# Designing a minibinder against a Striga invertase/pectin methylesterase inhibitor family protein

A tryptophan projected from one helix of the target, a Striga protein of the plant invertase/pectin methylesterase inhibitor superfamily. Around it lay methionines, a tyrosine and several basic side chains, with a hydrophobic helix near the N-terminus extending the site. All structures and outcomes described here were computed, and none was measured in an experiment.

Target sequence: MSLIFLSFLYALSLSTTAAMPTDFINASCHATLYSTLCYKSLKPYAWKIQKSPRLIAMMALSISVKTARETESYLAKLAKSDRLSSRESGAVKDCLKEMGNTVSQLNDSVTELKKLDKGDFSWHMSNLKTWVSAALTDESTCTDGFSDGAQNGEIKSKIQAKMGIVVQLTSNALALCNKLG

Starting 94-residue binder: MDEEEEEREKYQLIELLKEASEEVKKTGSVKAFEEVFEEFSDRQLEIALEFLNKAIAFYKENDDDWDDFPSEEEAKVMRRIVLKEMRRRARRRR

Backbone model:
Amino acid sequence: MSLIFLSFLYALSLSTTAAMPTDFINASCHATLYSTLCYKSLKPYAWKIQKSPRLIAMMALSISVKTARETESYLAKLAKSDRLSSRESGAVKDCLKEMGNTVSQLNDSVTELKKLDKGDFSWHMSNLKTWVSAALTDESTCTDGFSDGAQNGEIKSKIQAKMGIVVQLTSNALALCNKLG
Amino acid sequence: MDEEEEEREKYQLIELLKEASEEVKKTGSVKAFEEVFEEFSDRQLEIALEFLNKAIAFYKENDDDWDDFPSEEEAKVMRRIVLKEMRRRARRRR
Repeated sequence: MSLIFLSFLYALSLSTTAAMPTDFINASCHATLYSTLCYKSLKPYAWKIQKSPRLIAMMALSISVKTARETESYLAKLAKSDRLSSRESGAVKDCLKEMGNTVSQLNDSVTELKKLDKGDFSWHMSNLKTWVSAALTDESTCTDGFSDGAQNGEIKSKIQAKMGIVVQLTSNALALCNKLG
Repeated sequence: MDEEEEEREKYQLIELLKEASEEVKKTGSVKAFEEVFEEFSDRQLEIALEFLNKAIAFYKENDDDWDDFPSEEEAKVMRRIVLKEMRRRARRRR
């Protein structure tokens, strides 16, 4: 049995934790408005997050980016379809533009998060919060556009459900980012 | 309960690999990975392989991230070593 392996076992036994990575995720999610979604969305990545506040914030943000991109793709396909009224088509195209801004802003926020440990923490944290907040605003603008313009109950309901998830993921990501500083 | 015990064992194994990763960074040698996997049971090697496959699949769908354990490169190196050890054990059972 190697001395290296024995030293790792000894270190593990001294640091044996009552809390697992999933316990850390659950506790972190208490800071979010949508705690059930927070836990459900982050639990599959416990192997990566482990117990790092920085990694849980980054993962939450990455999930929000991915979901925003998927929603943007859905809207783009819908905007090309012949199944929309003129009013619906306009609302979908406006929301697609807002979601493009959302994806760009969330990508910029991930870039800022990666820079937090490279110096100028306060500057990068401020930029990060600004970009995530801007993304939330654009997501809300998309949702508001459907309250006024879309008349098809099925299309409106599906877009609102998808946008609801994106808003909740982005809100949770912002809350976890705020815990960093 | 059985699922919770499996998850706890998995994270304990991941912690051992994280310690080995720190030693690899200090020495520049993957020997610490080799030594840890040599001490793993056959079941623990299977758990490690599942974890490493999951990590590699994650990196196929996502941009390379920070240097946080496990990096994409670390996961690929460790998987190669796990498979080598598993094959060595299979040959010895004959």

Initially, binder helix 3 met that tryptophan, Trp47, through Phe51, Lys54, Ala55 and Phe58. The following loop reached target Lys48, Arg54, Leu55 and Met58, while helices 1 and 2 covered target Phe5 and Phe8. Every substitution below was in the binder, and each mutant was compared with the parent sequence, meaning the best design up to that point.

## 1. Ala55→Ile

Ala55→Ile was predicted to be very harmful. The alanine in helix 3 had rested against target Trp47, and with isoleucine there was no reliable model of the complex. The space beside the indole was probably too tight for a branched side chain.

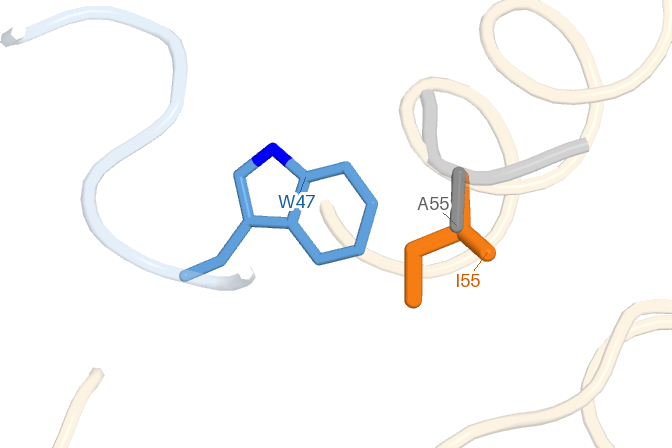
Ala55→Ile beside target Trp47, with the old side chain in gray, the new one in orange and target residues in blue. The close-ups each come from a single predicted structure, whose polar contacts are dashed; the text counts only contacts that most of the models share.

## 2. Tyr11→His/Leu16→Glu/Asp68→Leu

With Tyr11→His/Leu16→Glu/Asp68→Leu, predicted binding was far weaker, and no dependable arrangement emerged. In helix 1, Tyr11 had touched target Met20, Pro21, Ala46 and Trp47, while Leu16 had covered Phe8, Leu9 and Leu12. Loop residue Asp68 had formed a salt bridge with target Arg54. Putting charge on a hydrophobic patch or removing that bridge could each have contributed.

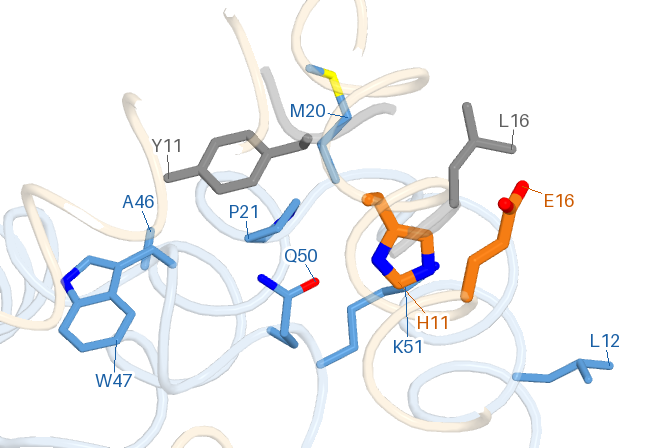
Tyr11→His and Leu16→Glu, with target residues including Leu12, Met20, Pro21 and Trp47.

## 3. Glu39→Lys/Asp64→Glu/Pro70→Leu

The Glu39→Lys/Asp64→Glu/Pro70→Leu mutant was predicted to bind more weakly. Lys39 in helix 2 kept target Phe5 but lost Met1. In the loop, position 64 still only grazed target Lys114, and position 70 still met Trp47. Binder Ala20 and Val36 also left Phe8, and Lys54 left Trp47, suggesting a general loosening that could not be assigned to one substitution.

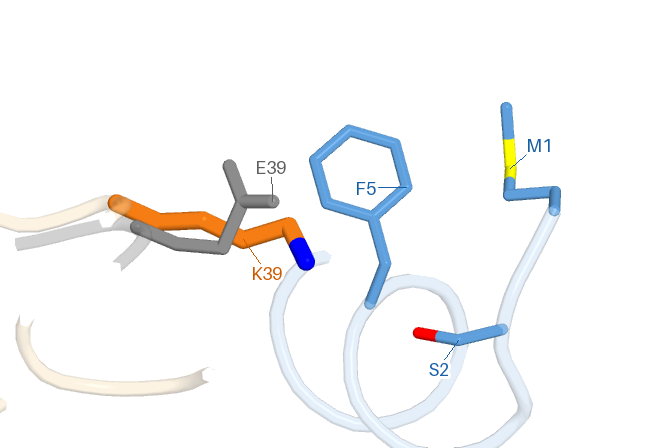
Glu39→Lys with target Met1, Ser2 and Phe5.

## 4. Asn62→Phe

Asn62→Phe was computed to be favorable and was carried forward. The asparagine, in the loop after helix 3, had made no persistent contact. Phenylalanine lay against target Tyr45, Met59, Ser62, Ile63 and Lys66. Burying this largely nonpolar surface apparently outweighed the loss of some helix 1 contacts with target Leu9 and Leu12.

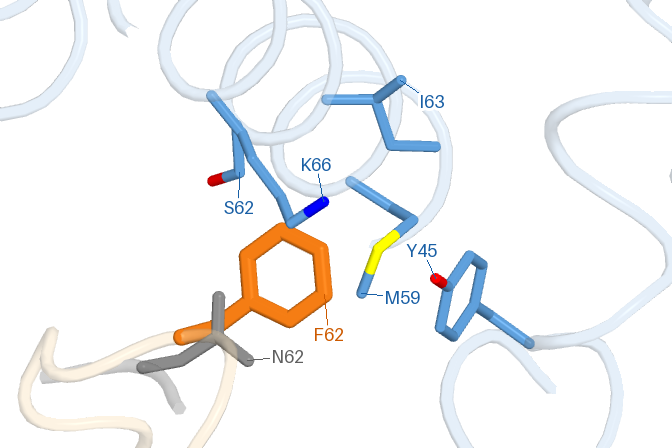
Asn62→Phe with target Tyr45, Met59, Ser62, Ile63 and Lys66.

## 5. Glu7→Asp/Gln44→His/Asp64→Tyr/Asp68→Ser

Predicted binding was stronger with Glu7→Asp/Gln44→His/Asp64→Tyr/Asp68→Ser, and all four entered the parent sequence. Where Asp64 had only skimmed the target, tyrosine packed against Met58 and Val110 and hydrogen-bonded to Asn107. Ser68 gave up the salt bridge to target Arg54 but hydrogen-bonded to Lys48, while binder Trp66 and Asp67 gained backbone hydrogen bonds with Arg54. Asp7 largely withdrew from target Met20, and position 44 stayed clear of the interface. The loop seemed the likeliest source of the gain.

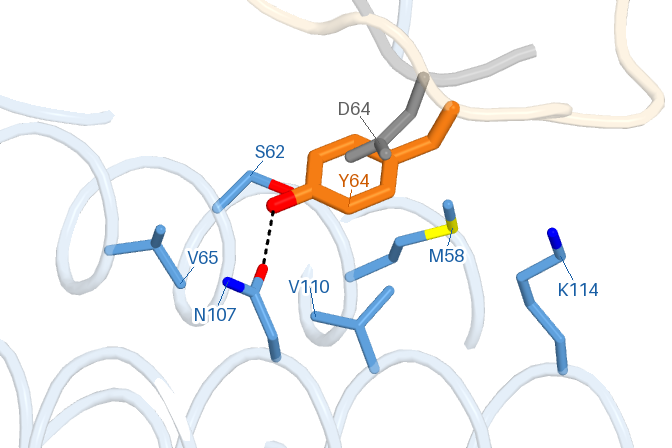
Asp64→Tyr with target residues including Met58, Asn107 and Val110.

## 6. Tyr59→Met/Asp65→Asn/Phe69→Leu/Pro70→Val

Tyr59→Met/Asp65→Asn/Phe69→Leu/Pro70→Val was computed to be strongly unfavorable, leaving no credible bound structure. Tyr59 had hydrogen-bonded to target Lys48, as had the backbone of Pro70, which also touched Trp47. Asp65 and Phe69 had been marginal contacts. Methionine lacks the tyrosine hydroxyl and valine lacks proline's rigidity, so the support around Lys48 may have given way.

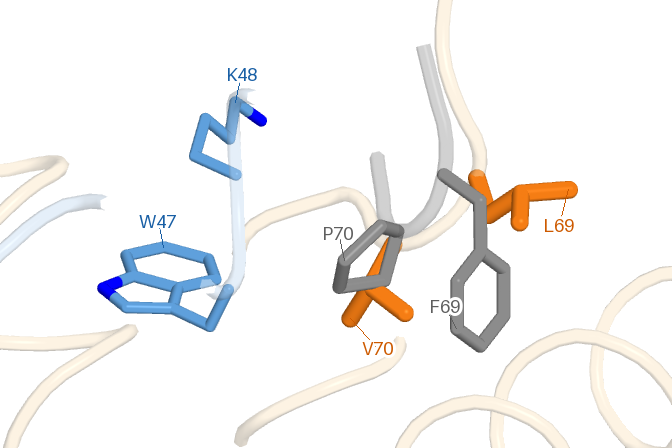
Pro70→Val and Phe69→Leu with target Trp47 and Lys48.

## 7. Leu16→Val

Leu16→Val was predicted to be harmless but no improvement, so leucine stayed. Leucine had covered target Phe8 and Leu12, whereas the shorter valine only brushed Leu6, Leu9 and Ser13. Binder Glu19 and Glu39 also lost contacts with the target's N-terminal helix, which seemed to tolerate looser packing.

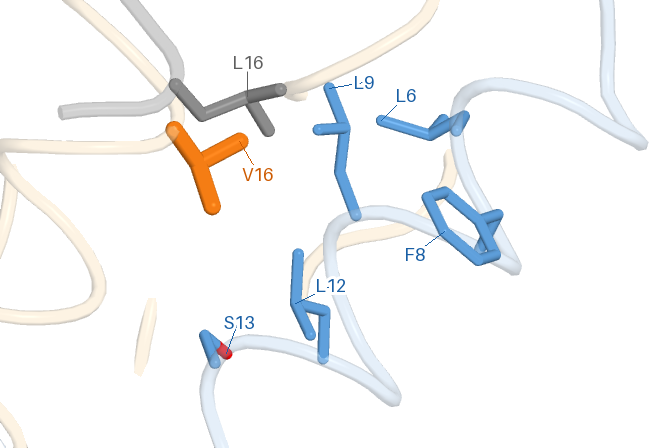
Leu16→Val with target Leu6, Phe8, Leu9, Leu12 and Ser13.

## 8. Ile14→Thr/Leu49→Glu/Asp63→Pro

The Ile14→Thr/Leu49→Glu/Asp63→Pro mutant was predicted to bind more tightly and became the parent sequence. Ile14 in helix 1 had grazed target Trp47 and Gln50, but none of the new residues made a lasting contact. Elsewhere, binder Arg8 gained a hydrogen bond to the backbone of target Ala18, Lys18 gained one to Gln50, and Tyr11 left Ala46 and Trp47. The effect was presumably indirect, perhaps through a resettled helix 1 or a loop stiffened by proline.

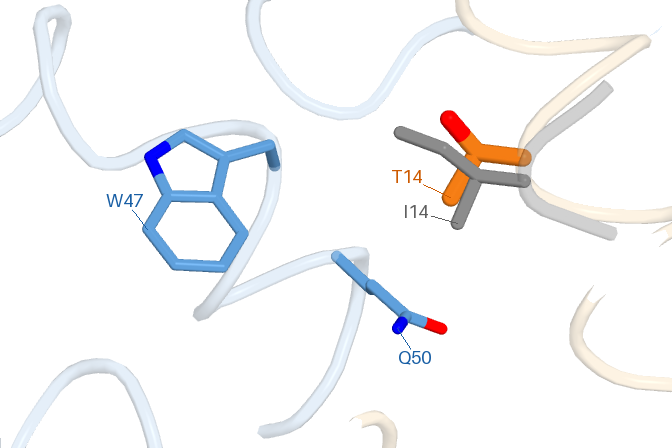
Ile14→Thr with target Trp47 and Gln50.

## 9. Phe58→Tyr

Predicted binding was weaker with Phe58→Tyr. Both rings, on helix 3, contacted target Tyr45, Trp47, Lys48 and Met59. However, binder Tyr64 lost Met58 and Val110, and Glu19 lost Phe8. The added hydroxyl may have fitted poorly and displaced the neighboring loop.

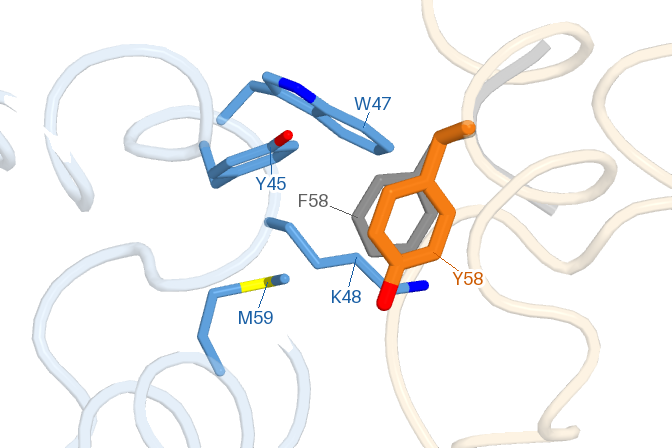
Phe58→Tyr with target Tyr45, Trp47, Lys48 and Met59.

## 10. Ala55→Phe

Ala55→Phe was computed to be highly unfavorable. The ring still touched target Trp47, and binder Tyr11 regained Ala46 and Trp47, but the hydrogen bonds from Arg8 and Lys18 disappeared, as did the contact of Leu16 with target Phe5. Together with the isoleucine result, this suggested that bulk at position 55 prevented close seating.

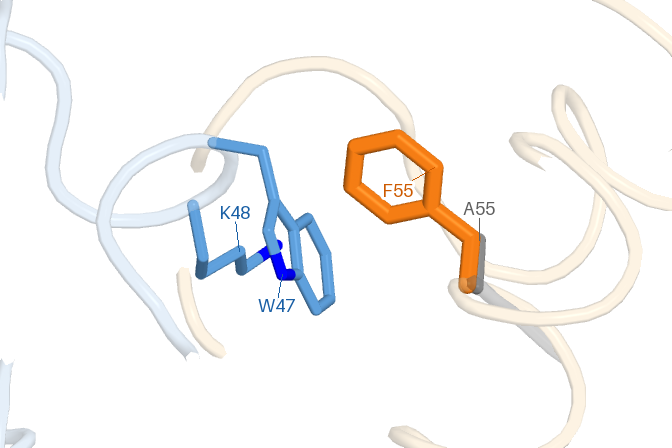
Ala55→Phe with target Trp47 and Lys48.

## 11. Gln12→Lys

Gln12→Lys left predicted binding about the same and was not retained. Glutamine in helix 1 had leaned on target Leu12, while lysine found no stable partner. Binder Leu16 lost Phe5, and Asp65 gained a backbone hydrogen bond with Lys114. The glutamine contact appeared dispensable.

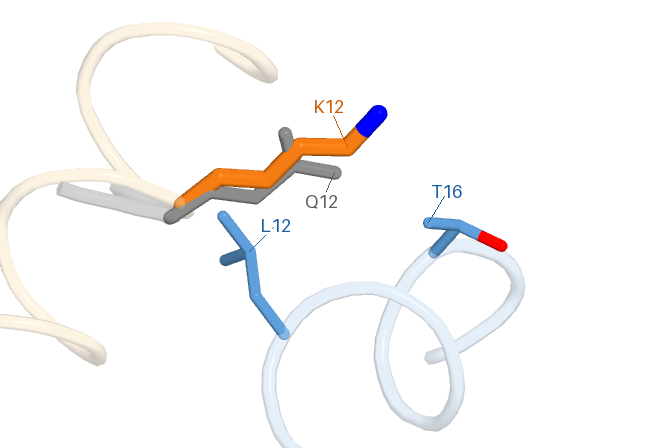
Gln12→Lys with target Leu12 and Thr16.

## 12. Tyr11→Lys/Lys54→Glu/Phe58→Tyr/Tyr64→Leu

Tyr11→Lys/Lys54→Glu/Phe58→Tyr/Tyr64→Leu was predicted to be severely harmful, and the complex could not be modelled with confidence. Tyr11 had covered target Met20 and Pro21, Lys54 had flanked Trp47, and Tyr64 had covered Met58 and Val110. Phe58→Tyr had already been computed as unfavorable alone, and disturbing these other patches probably compounded it.

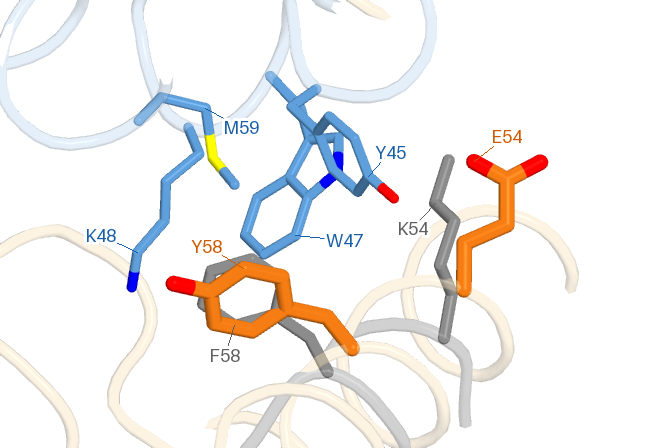
Phe58→Tyr and Lys54→Glu with target Tyr45, Trp47, Lys48 and Met59.

## 13. Glu39→Leu/Lys54→Phe/Phe69→Glu/Pro70→Phe

Predicted binding was much weaker for Glu39→Leu/Lys54→Phe/Phe69→Glu/Pro70→Phe. The binder shifted, with position 39 moving from target Met1 and Phe5 to Ser7 and Tyr10. Phe54 spread over Pro44, Tyr45 and Trp47, and Glu69 lost its predecessor's slight contacts. Phe70 touched Trp47 but lacked the backbone hydrogen bond to Lys48. Crowding the tryptophan with new rings may have forced the movement.

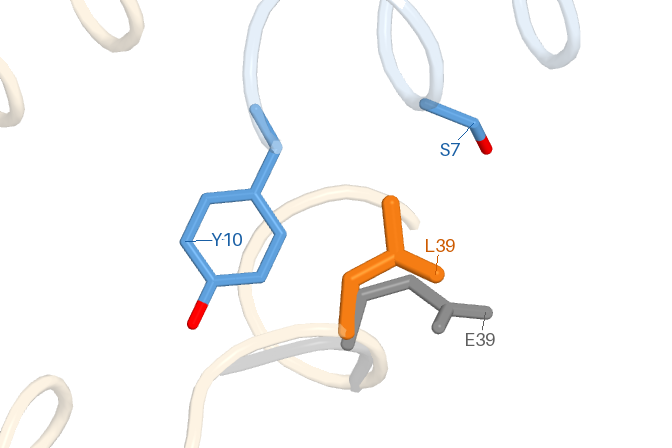
Glu39→Leu with target Ser7 and Tyr10, the old binder superimposed on the new pose.

## 14. Glu39→Phe

Glu39→Phe was computed to be neutral, and the parent sequence kept its glutamate. The ring retained target Phe5 but not Met1. Binder Leu16 lost Phe5, while Arg8 gained a hydrogen bond to the backbone of Ser15. An aromatic partner for Phe5 seemed to offer no net advantage here.

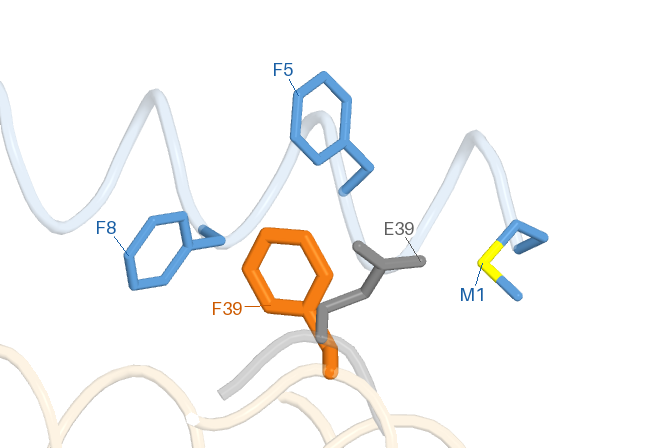
Glu39→Phe with target Met1, Phe5 and Phe8.

## 15. Tyr11→Val/Glu39→Lys/Trp66→Asp/Ser68→Glu

The Tyr11→Val/Glu39→Lys/Trp66→Asp/Ser68→Glu mutant was predicted to bind far more weakly. It adopted a different orientation, with positions 11, 39 and 66 disengaged and Glu68 hydrogen-bonded to target Ser2, Leu3 and Ile4. Trp66 had spanned target Lys48, Met58, Met59 and Ser62. A small, charged aspartate could hardly replace that surface, although its share of the damage was not isolated.

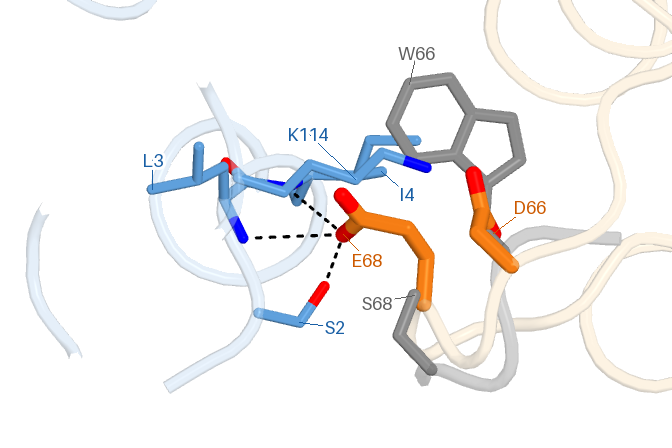
Trp66→Asp and Ser68→Glu with target Ser2, Leu3, Ile4 and Lys114, the old binder superimposed on the new pose.

## 16. Ser68→Asp

Ser68→Asp, a return to the starting residue, was predicted to be harmful. Aspartate kept target Leu55 but lost the hydrogen bond to Lys48 and did not recover the original salt bridge with Arg54. Binder Lys18 also lost its bond to Gln50. In this version of the loop, a compact hydroxyl apparently fitted better than a carboxylate, despite the basic neighbors.

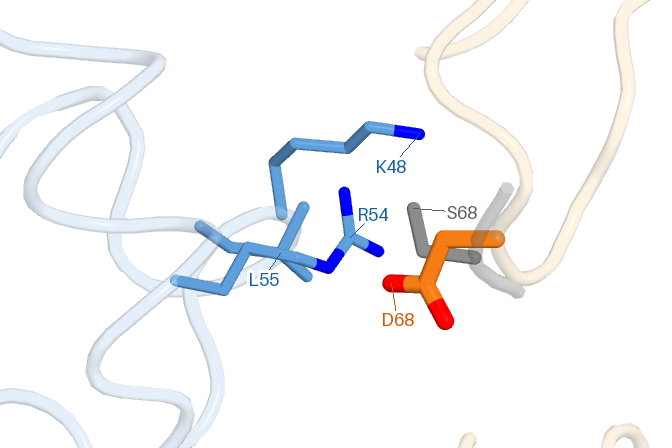
Ser68→Asp with target Lys48, Arg54 and Leu55.

## 17. Tyr11→Phe/Phe58→Glu/Phe62→Trp

Tyr11→Phe/Phe58→Glu/Phe62→Trp was computed to be very unfavorable. Phe11 added target Ser15 and Trp47 to its contacts, and Trp62 kept the same partners as phenylalanine. Glu58, however, retained only Tyr45, losing Trp47, Lys48 and Met59, and binder Tyr59 lost its hydrogen bond to Lys48. Charge in place of the ring at position 58 was the most plausible cause, though it was not tested alone.

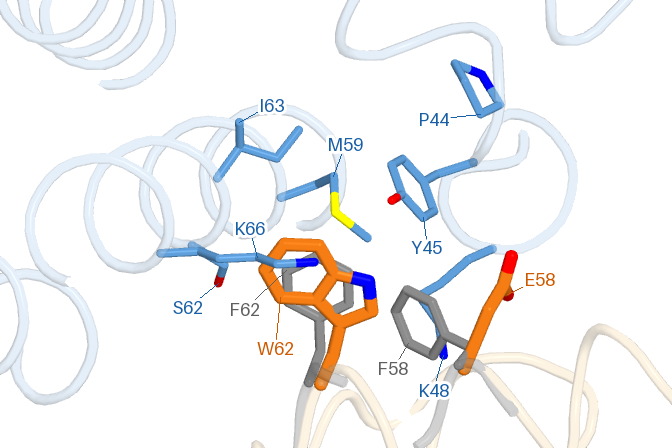
Phe62→Trp and Phe58→Glu with target residues including Tyr45, Lys48, Met59 and Ile63.

## The final design and what the target favored

Mutant 8 was the best overall, with a confidently modelled interface and much stronger predicted binding than the start. It carried Glu7→Asp/Ile14→Thr/Gln44→His/Leu49→Glu/Asn62→Phe/Asp63→Pro/Asp64→Tyr/Asp68→Ser.

Final sequence: MDEEEEDREKYQLTELLKEASEEVKKTGSVKAFEEVFEEFSDRHLEIAEEFLNKAIAFYKEFPYDWDSFPSEEEAKVMRRIVLKEMRRRARRRR

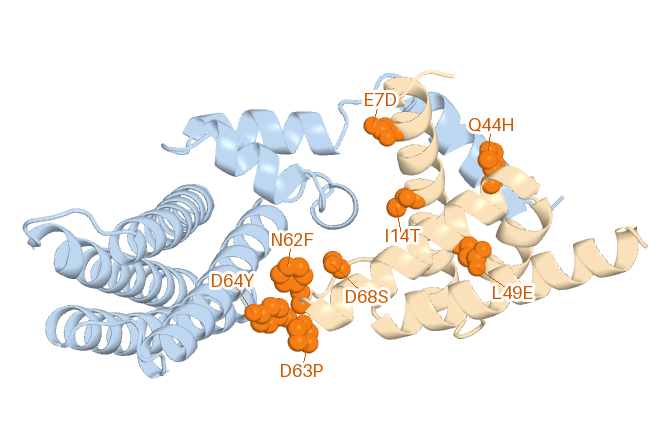
The final complex, with the target in pale blue, the binder in pale orange and side chains that differ from the start as orange spheres.

The predictions favored an interface built on helix 3 and the following loop. Binder Phe51, Lys54 and a small Ala55 accommodated target Trp47, and phenylalanines at 58 and 62 covered the surface around Tyr45 and Met59. Tyr64 and Trp66 extended the aromatic cover over target Met58, though neither was tested alone. Target Lys48 was served by neutral hydrogen-bonding partners: Tyr59, Ser68 and the Pro70 backbone. Binder Glu61 supplied a salt bridge to target Lys66.

In helix 1, Tyr11 covered target Met20 and Pro21, and every mutant that replaced it fared badly, always alongside other substitutions. Contacts with the target's N-terminal helix were more forgiving, accepting single changes at binder positions 12, 16 and 39. The predictions argued against bulk at 55, a hydroxyl on the ring at 58 and aspartate at 68 in the final loop, and, less directly, against charged residues in place of the interface aromatics.